The surface our binder covers on the minor capsid protein is a patch of strands and loops with a little helix at one edge, where acidic side chains lie among polar and aromatic ones. The binder is a 65-residue miniprotein. Every structure here is computed, and every effect rests on a prediction model's assessment of the interface, with nothing measured.

The target sequence: MDLLERLAASINKVPNLPMKCTLGYLTAADSLSLYPLPGSRVLDEDYAGNQQWQMNYEVGMRTKNQQQANTTLWLVSQALDVLTADDLVSSNGSFEFESLTINGQPSISEQDTQGYSTYQLSFSVIVNTFTGAE

The starting binder: NLHLKKVKQRMSLKRLKSLARYVRRQRGEKFIDSDSEESIEKNKKVLEEYYAKRGFEEEIIVDLN

A model of the two together, with the target as the first chain:
Amino acid sequence: MDLLERLAASINKVPNLPMKCTLGYLTAADSLSLYPLPGSRVLDEDYAGNQQWQMNYEVGMRTKNQQQANTTLWLVSQALDVLTADDLVSSNGSFEFESLTINGQPSISEQDTQGYSTYQLSFSVIVNTFTGAE
Amino acid sequence: NLHLKKVKQRMSLKRLKSLARYVRRQRGEKFIDSDSEESIEKNKKVLEEYYAKRGFEEEIIVDLN
Repeated sequence: MDLLERLAASINKVPNLPMKCTLGYLTAADSLSLYPLPGSRVLDEDYAGNQQWQMNYEVGMRTKNQQQANTTLWLVSQALDVLTADDLVSSNGSFEFESLTINGQPSISEQDTQGYSTYQLSFSVIVNTFTGAE
Repeated sequence: NLHLKKVKQRMSLKRLKSLARYVRRQRGEKFIDSDSEESIEKNKKVLEEYYAKRGFEEEIIVDLN
């Protein structure tokens, strides 16, 4: 399922991001990343074997510039909140978008020993997957 | 298949549109994203036909809240 790749592509369309959003964990330097969270699960299954999934994700930003991080994640949050099914089309038909929910305002971690903070924005995506005739 | 099951399937408007969009993509049809009563009825019929072809007689009930 290529949902993570489609989400990253959508985030990287936001104009004036200070850096590219990459897939995977945050790096040791300034970074903006998208990664899955635990707890993704099947919510429902129909008689044809089609499944409704909740997929949990987080956008993290690591930087010394807390104001830039707050502004960046607010821009990302606004862009995610208005995504439509036409914005999130699977390249291989592995999912059909249903909805996206921002789980809350960005949170901030304590500064590490190098002065970096991490801002985090969590969200959930509901998608449908299809197995054909059962 | 000697017996068809009749069931009621409740779903949100967002799920209705997601499932109907899949079926229309498989048919090469355009999907118009609308919440009008006319579009809801069309999408319900698309899904009911999809399930019927698979041996399931389903009545789709859409939660609008």

We compare each variant with the reference, the best design so far. Mutations are always in the binder.

We begin with Arg15Phe. This arginine, on the first helix, forms a salt bridge with target Asp44 and rests against Gln52 and Glu98. The mutation is predicted to be severely damaging. No reliable binding arrangement emerges, probably because an uncharged ring cannot satisfy those acidic neighbours.

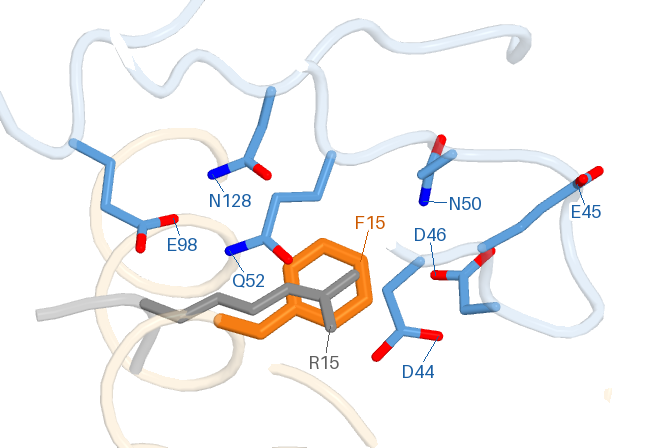
Arg15Phe near target Asp44, Gln52 and Glu98, with the old side chain gray, the new one orange and target residues blue. In every panel, a dashed line is a polar contact in that particular model; the text goes by what most predictions agree on, which may be fewer bonds.

Next comes Lys14His+Arg15His+Arg21Ser+Tyr51Trp. Besides Arg15, it replaces Lys14, which grazes target Glu98 and Ser99; Arg21, which pairs with target Glu96; and Tyr51, which hydrogen-bonds to target Asp46. The prediction is that this is highly damaging. The binder's placement becomes uncertain. Losing two salt bridges is a plausible cause, though we cannot apportion blame.

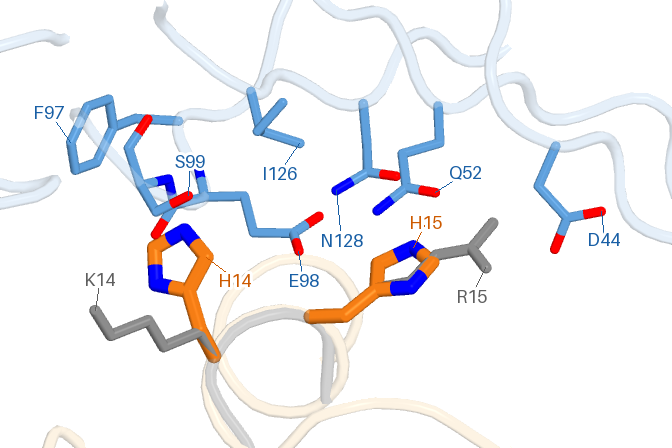
Arg15His and Lys14His, overlaid on the reference pose, near target Asp44, Glu98 and Ser99.

Now take Arg25Pro+Tyr50Phe+Tyr51Asn+Phe56Leu. The original residues meet target Glu96, Asn50, Asp46 and Tyr47, respectively. This combination is also predicted to be very damaging, and it yields no dependable complex. Proline may distort the first helix while the other mutations strip away contacts.

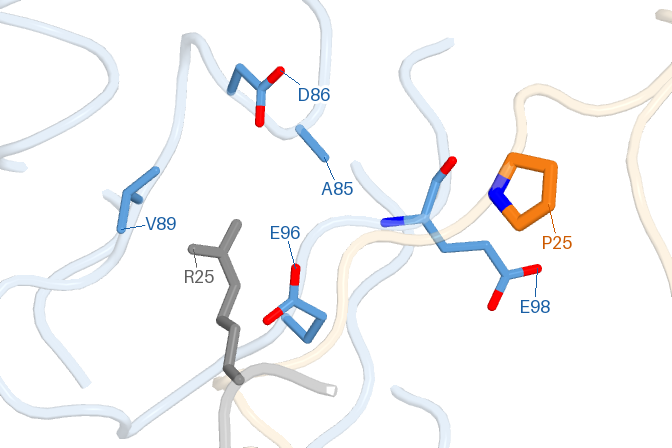
Arg25Pro, overlaid on the reference pose, near target Val89 and Glu96.

Ser18Val changes a small first-helix residue that hydrogen-bonds to target Asn128 and to the backbone of Glu96 and Phe97. Its predicted effect is severely damaging. The model cannot settle the binder in place, likely because valine adds branched bulk and has no hydroxyl to make those bonds.

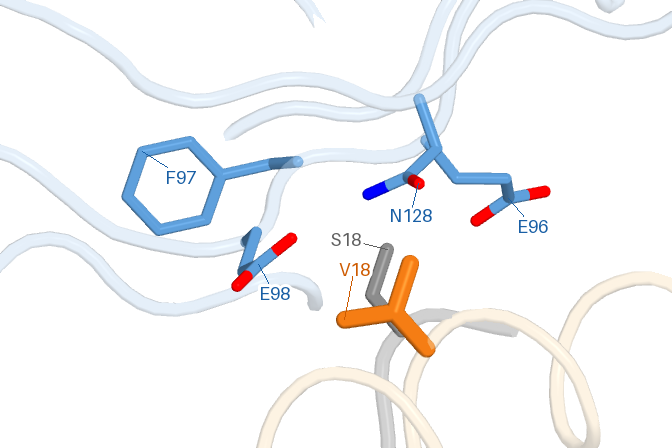
Ser18Val beside target Glu96, Phe97, Glu98 and Asn128.

Arg21Asn+Tyr51Lys replaces partners of target Glu96 and Asp46, one on each binder helix. The pair is predicted to be strongly damaging. Lys51 forms a salt bridge with target Asp46, but Asn21 hardly reaches Glu96, and binder Tyr50 loses its bond to target Asn50. These losses apparently outweigh the contacts gained elsewhere.

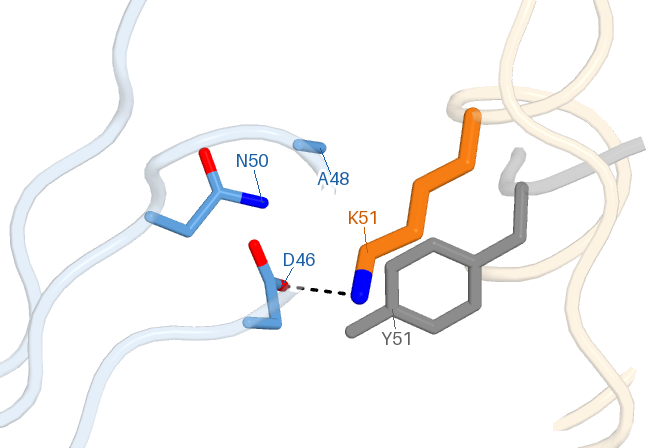
Tyr51Lys with target Asp46, Ala48 and Asn50.

What about Ser12Ala? This serine, on the first strand, only brushes target Glu98. The change is predicted to be tolerated, with essentially no effect, so the reference stays. Alanine makes no lasting target contact, and binder Arg15 and Arg25 pick up polar interactions. The hydroxyl seems dispensable here.

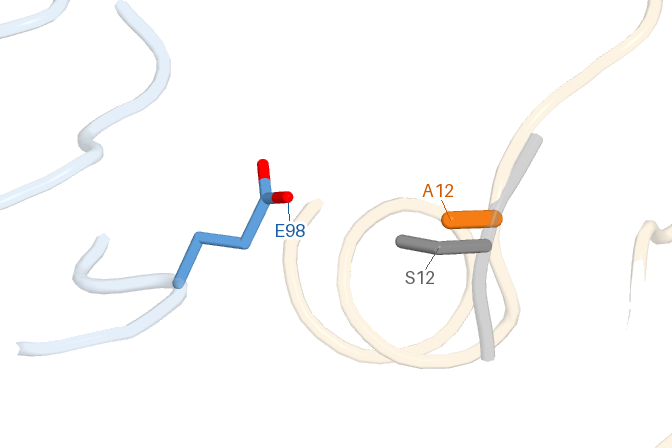
Ser12Ala and target Glu98.

With Arg21Lys we replace an arginine that lies against target Ala85, pairs with Glu96 and hydrogen-bonds to the Phe97 backbone. The swap is predicted to be damaging. Lysine keeps the packing, but its salt bridge moves to target Asp86 and the backbone bond disappears. Arginine's reach and hydrogen-bonding geometry probably matter beyond its charge.

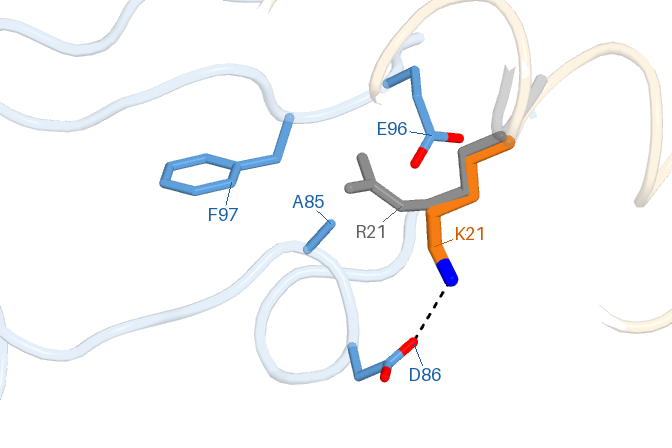
Arg21Lys among target Ala85, Asp86, Glu96 and Phe97.

One position along, Tyr22Arg removes a ring resting on target Glu96 and Phe130. We get a prediction that it is tolerated, about level with the reference, which we keep. Arginine covers both residues and bonds to the backbone of target Gly93, so its long chain may stand in for the ring.

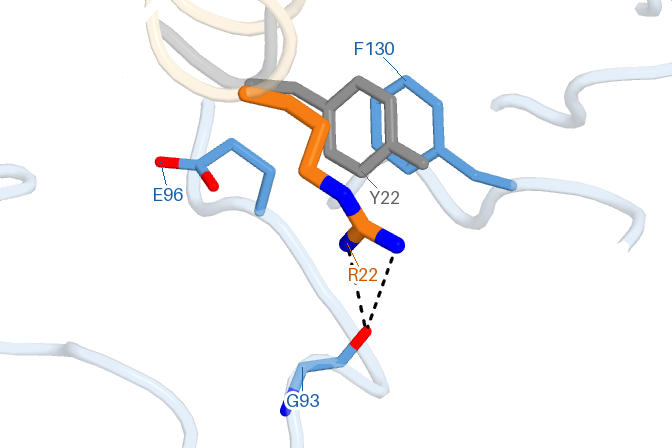
Tyr22Arg against target Gly93, Glu96 and Phe130.

Arg15Gln returns us to the arginine spanning target Asp44, Gln52 and Glu98. Glutamine is predicted to be highly damaging. It retains only the Glu98 contact. Together with the phenylalanine result, this suggests that the site needs length and positive charge.

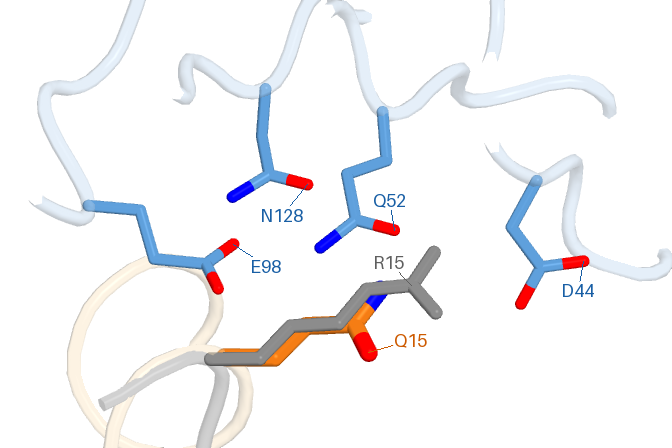
Arg15Gln facing target Asp44, Gln52 and Glu98.

Consider Arg24Met+Phe56Val. Arg24, on the first helix, has no persistent target contact, while Phe56, on the second strand, leans on target Tyr47. This variant is predicted to be advantageous and becomes our reference. Met24 also stays clear of the target, and Val56 still meets Tyr47, so the contacts do not explain the gain.

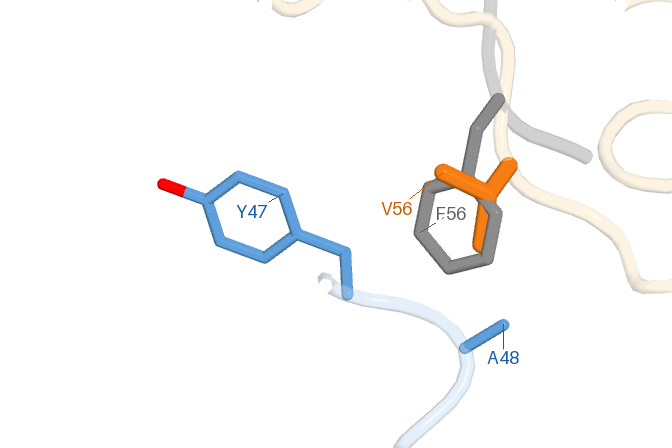
Phe56Val beside target Tyr47 and Ala48.

On that background, Leu19Met alters a first-helix residue nestled against target Asn128 and Phe130. The mutation is predicted to be advantageous, and we carry it forward. Methionine touches the same partners; perhaps its flexible, unbranched chain fits them more comfortably.

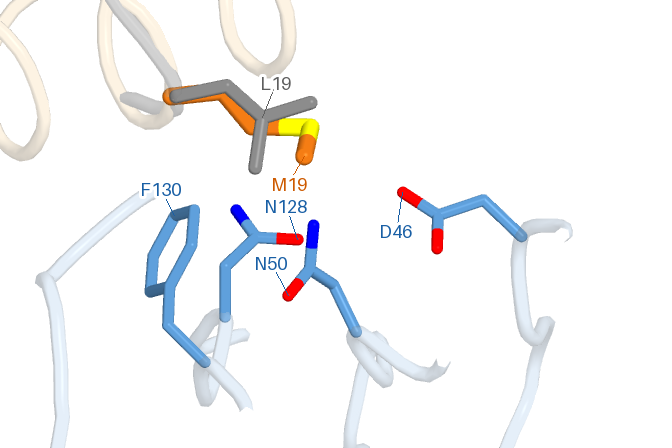
Leu19Met near target Asn50, Asn128 and Phe130.

In Val7Arg+Arg21Lys+Arg25Lys+Gln26Arg, the outgoing valine touches target Tyr47, both arginines pair with target Glu96, and the glutamine lies against target Glu134. Together the mutations are predicted to be damaging. Yet Arg7 gains a salt bridge to target Asp44, both lysines pair with Glu96, and Arg26 bonds to the target backbone at Gly132 and Ala133. Lys21 again lacks the bond to target Phe97, which may contribute.

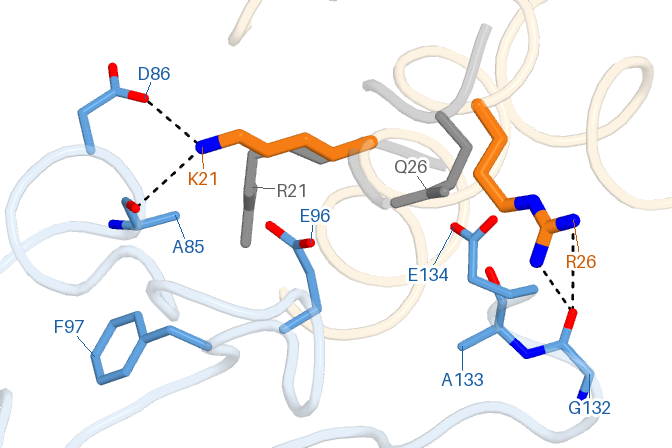
Arg21Lys and Gln26Arg with target Asp86, Glu96, Gly132 and Ala133.

Arg21Ile+Tyr22Met+Arg25Lys+Arg54Val changes three residues around target Glu96, plus a second-helix arginine that skims target Ala133. The set is predicted to be severely damaging. No trustworthy placement results, possibly because the cluster around Glu96 is disrupted.

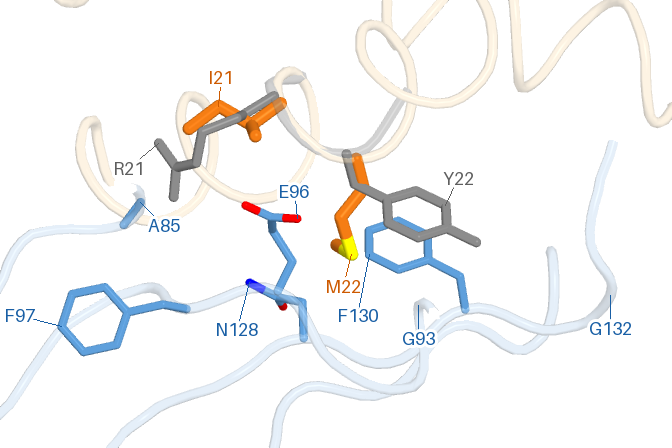
Tyr22Met and Arg21Ile, overlaid on the reference pose, near target Glu96, Phe97 and Phe130.

We turn to Glu48Lys+Tyr50Met+Val56Phe+Glu58Met. On the second helix, Glu48 has no stable target partner and Tyr50 bonds to target Asn50. On the second strand, Val56 contacts target Tyr47, and Glu58 grazes target Asp46 and Tyr47. Predicted to be advantageous, this variant takes over as the reference. The restored Phe56 covers target Tyr47 and Ala48, the new methionines touch only lightly, and Lys48 makes no regular contact. Binder Gln9, Lys14 and Met19 gain contacts with target Asp44, Glu98 and Asn50, respectively. Shedding negative charge may suit this acidic surface, but no single mutation can take the credit.

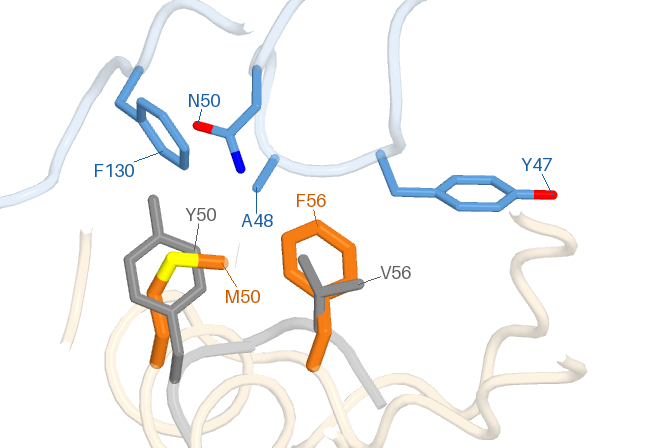
Val56Phe and Tyr50Met with target Tyr47, Ala48 and Asn50.

Val7Glu+Phe56Tyr alters two strand residues that both lie against target Tyr47. The pair is predicted to be tolerated, making no clear difference, and is not carried forward. Glu7 hydrogen-bonds to that tyrosine and Tyr56 to its backbone, while the latter position loses its contact with target Ala48. The new bonds may merely repay the cost of taking polar groups out of water.

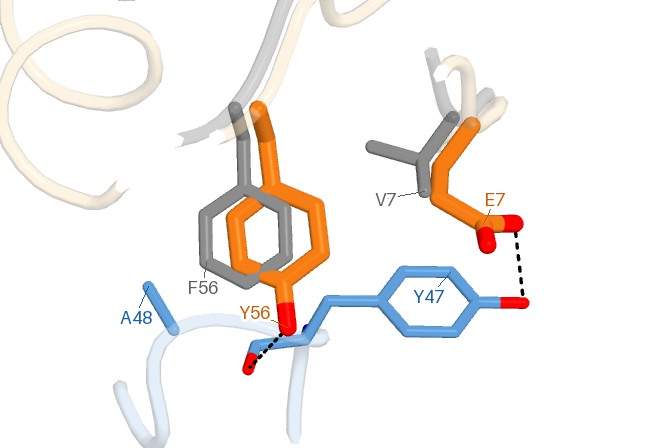
Phe56Tyr and Val7Glu around target Tyr47 and Ala48.

Now look at Gln9Asn+Arg15His+Arg25Phe+Arg54Phe. Gln9 and Arg15 engage target Asp44, Arg25 meets target Val89 and Glu96, and Arg54 now rests on target Ala48 while bonding to Asn50 and the Thr131 backbone. This is predicted to be very damaging. The model finds no convincing complex, plausibly because three arginines and their polar interactions go at once.

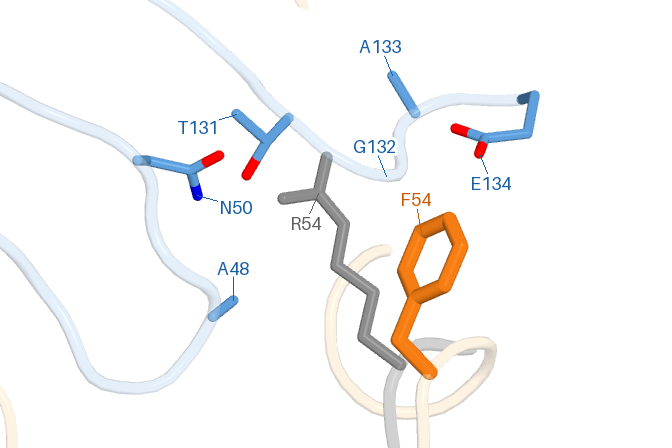
Arg54Phe, overlaid on the reference pose, near target Ala48, Asn50 and Thr131.

Our best design is therefore the start with Leu19Met+Arg24Met+Glu48Lys+Tyr50Met+Glu58Met. Its interface is confidently modelled and predicted to be far better than the starting one.

Its sequence: NLHLKKVKQRMSLKRLKSMARYVMRQRGEKFIDSDSEESIEKNKKVLKEMYAKRGFEMEIIVDLN

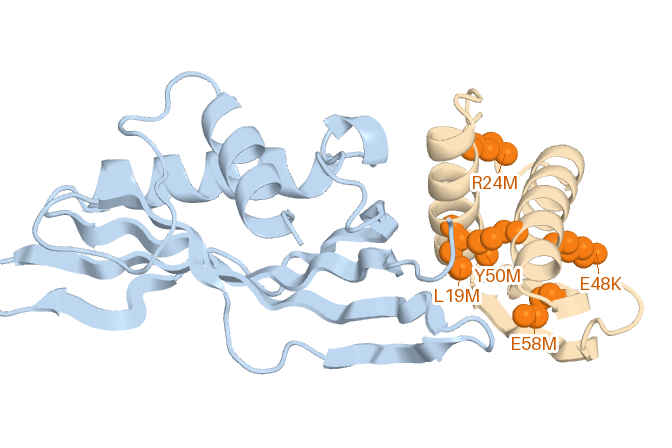
The whole final complex, with the target pale blue, the binder pale orange and side chains that differ from the start as orange spheres.

So what does this target want? The predictions favor a first helix with Arg15 paired to target Asp44, a small Ser18 bonding to the target backbone at Glu96 and Phe97, and Arg21 engaging those same two residues. Single mutations support each choice. Against target Phe130, they prefer methionine to leucine at binder position 19 and accept tyrosine or arginine at 22.

Around that core, the favored design sets Arg25 against target Glu96, Tyr51 against target Asp46, and Arg54 against target Asn50 and Thr131, although these positions are only varied in combinations. Binder positions 7 and 56 cover target Tyr47 and appear to accept several side chains. The predictions argue against uncharged replacements at 15, a branched hydrophobic residue at 18 and even lysine at 21, and against assuming that extra polar contacts will compensate for disturbing this core.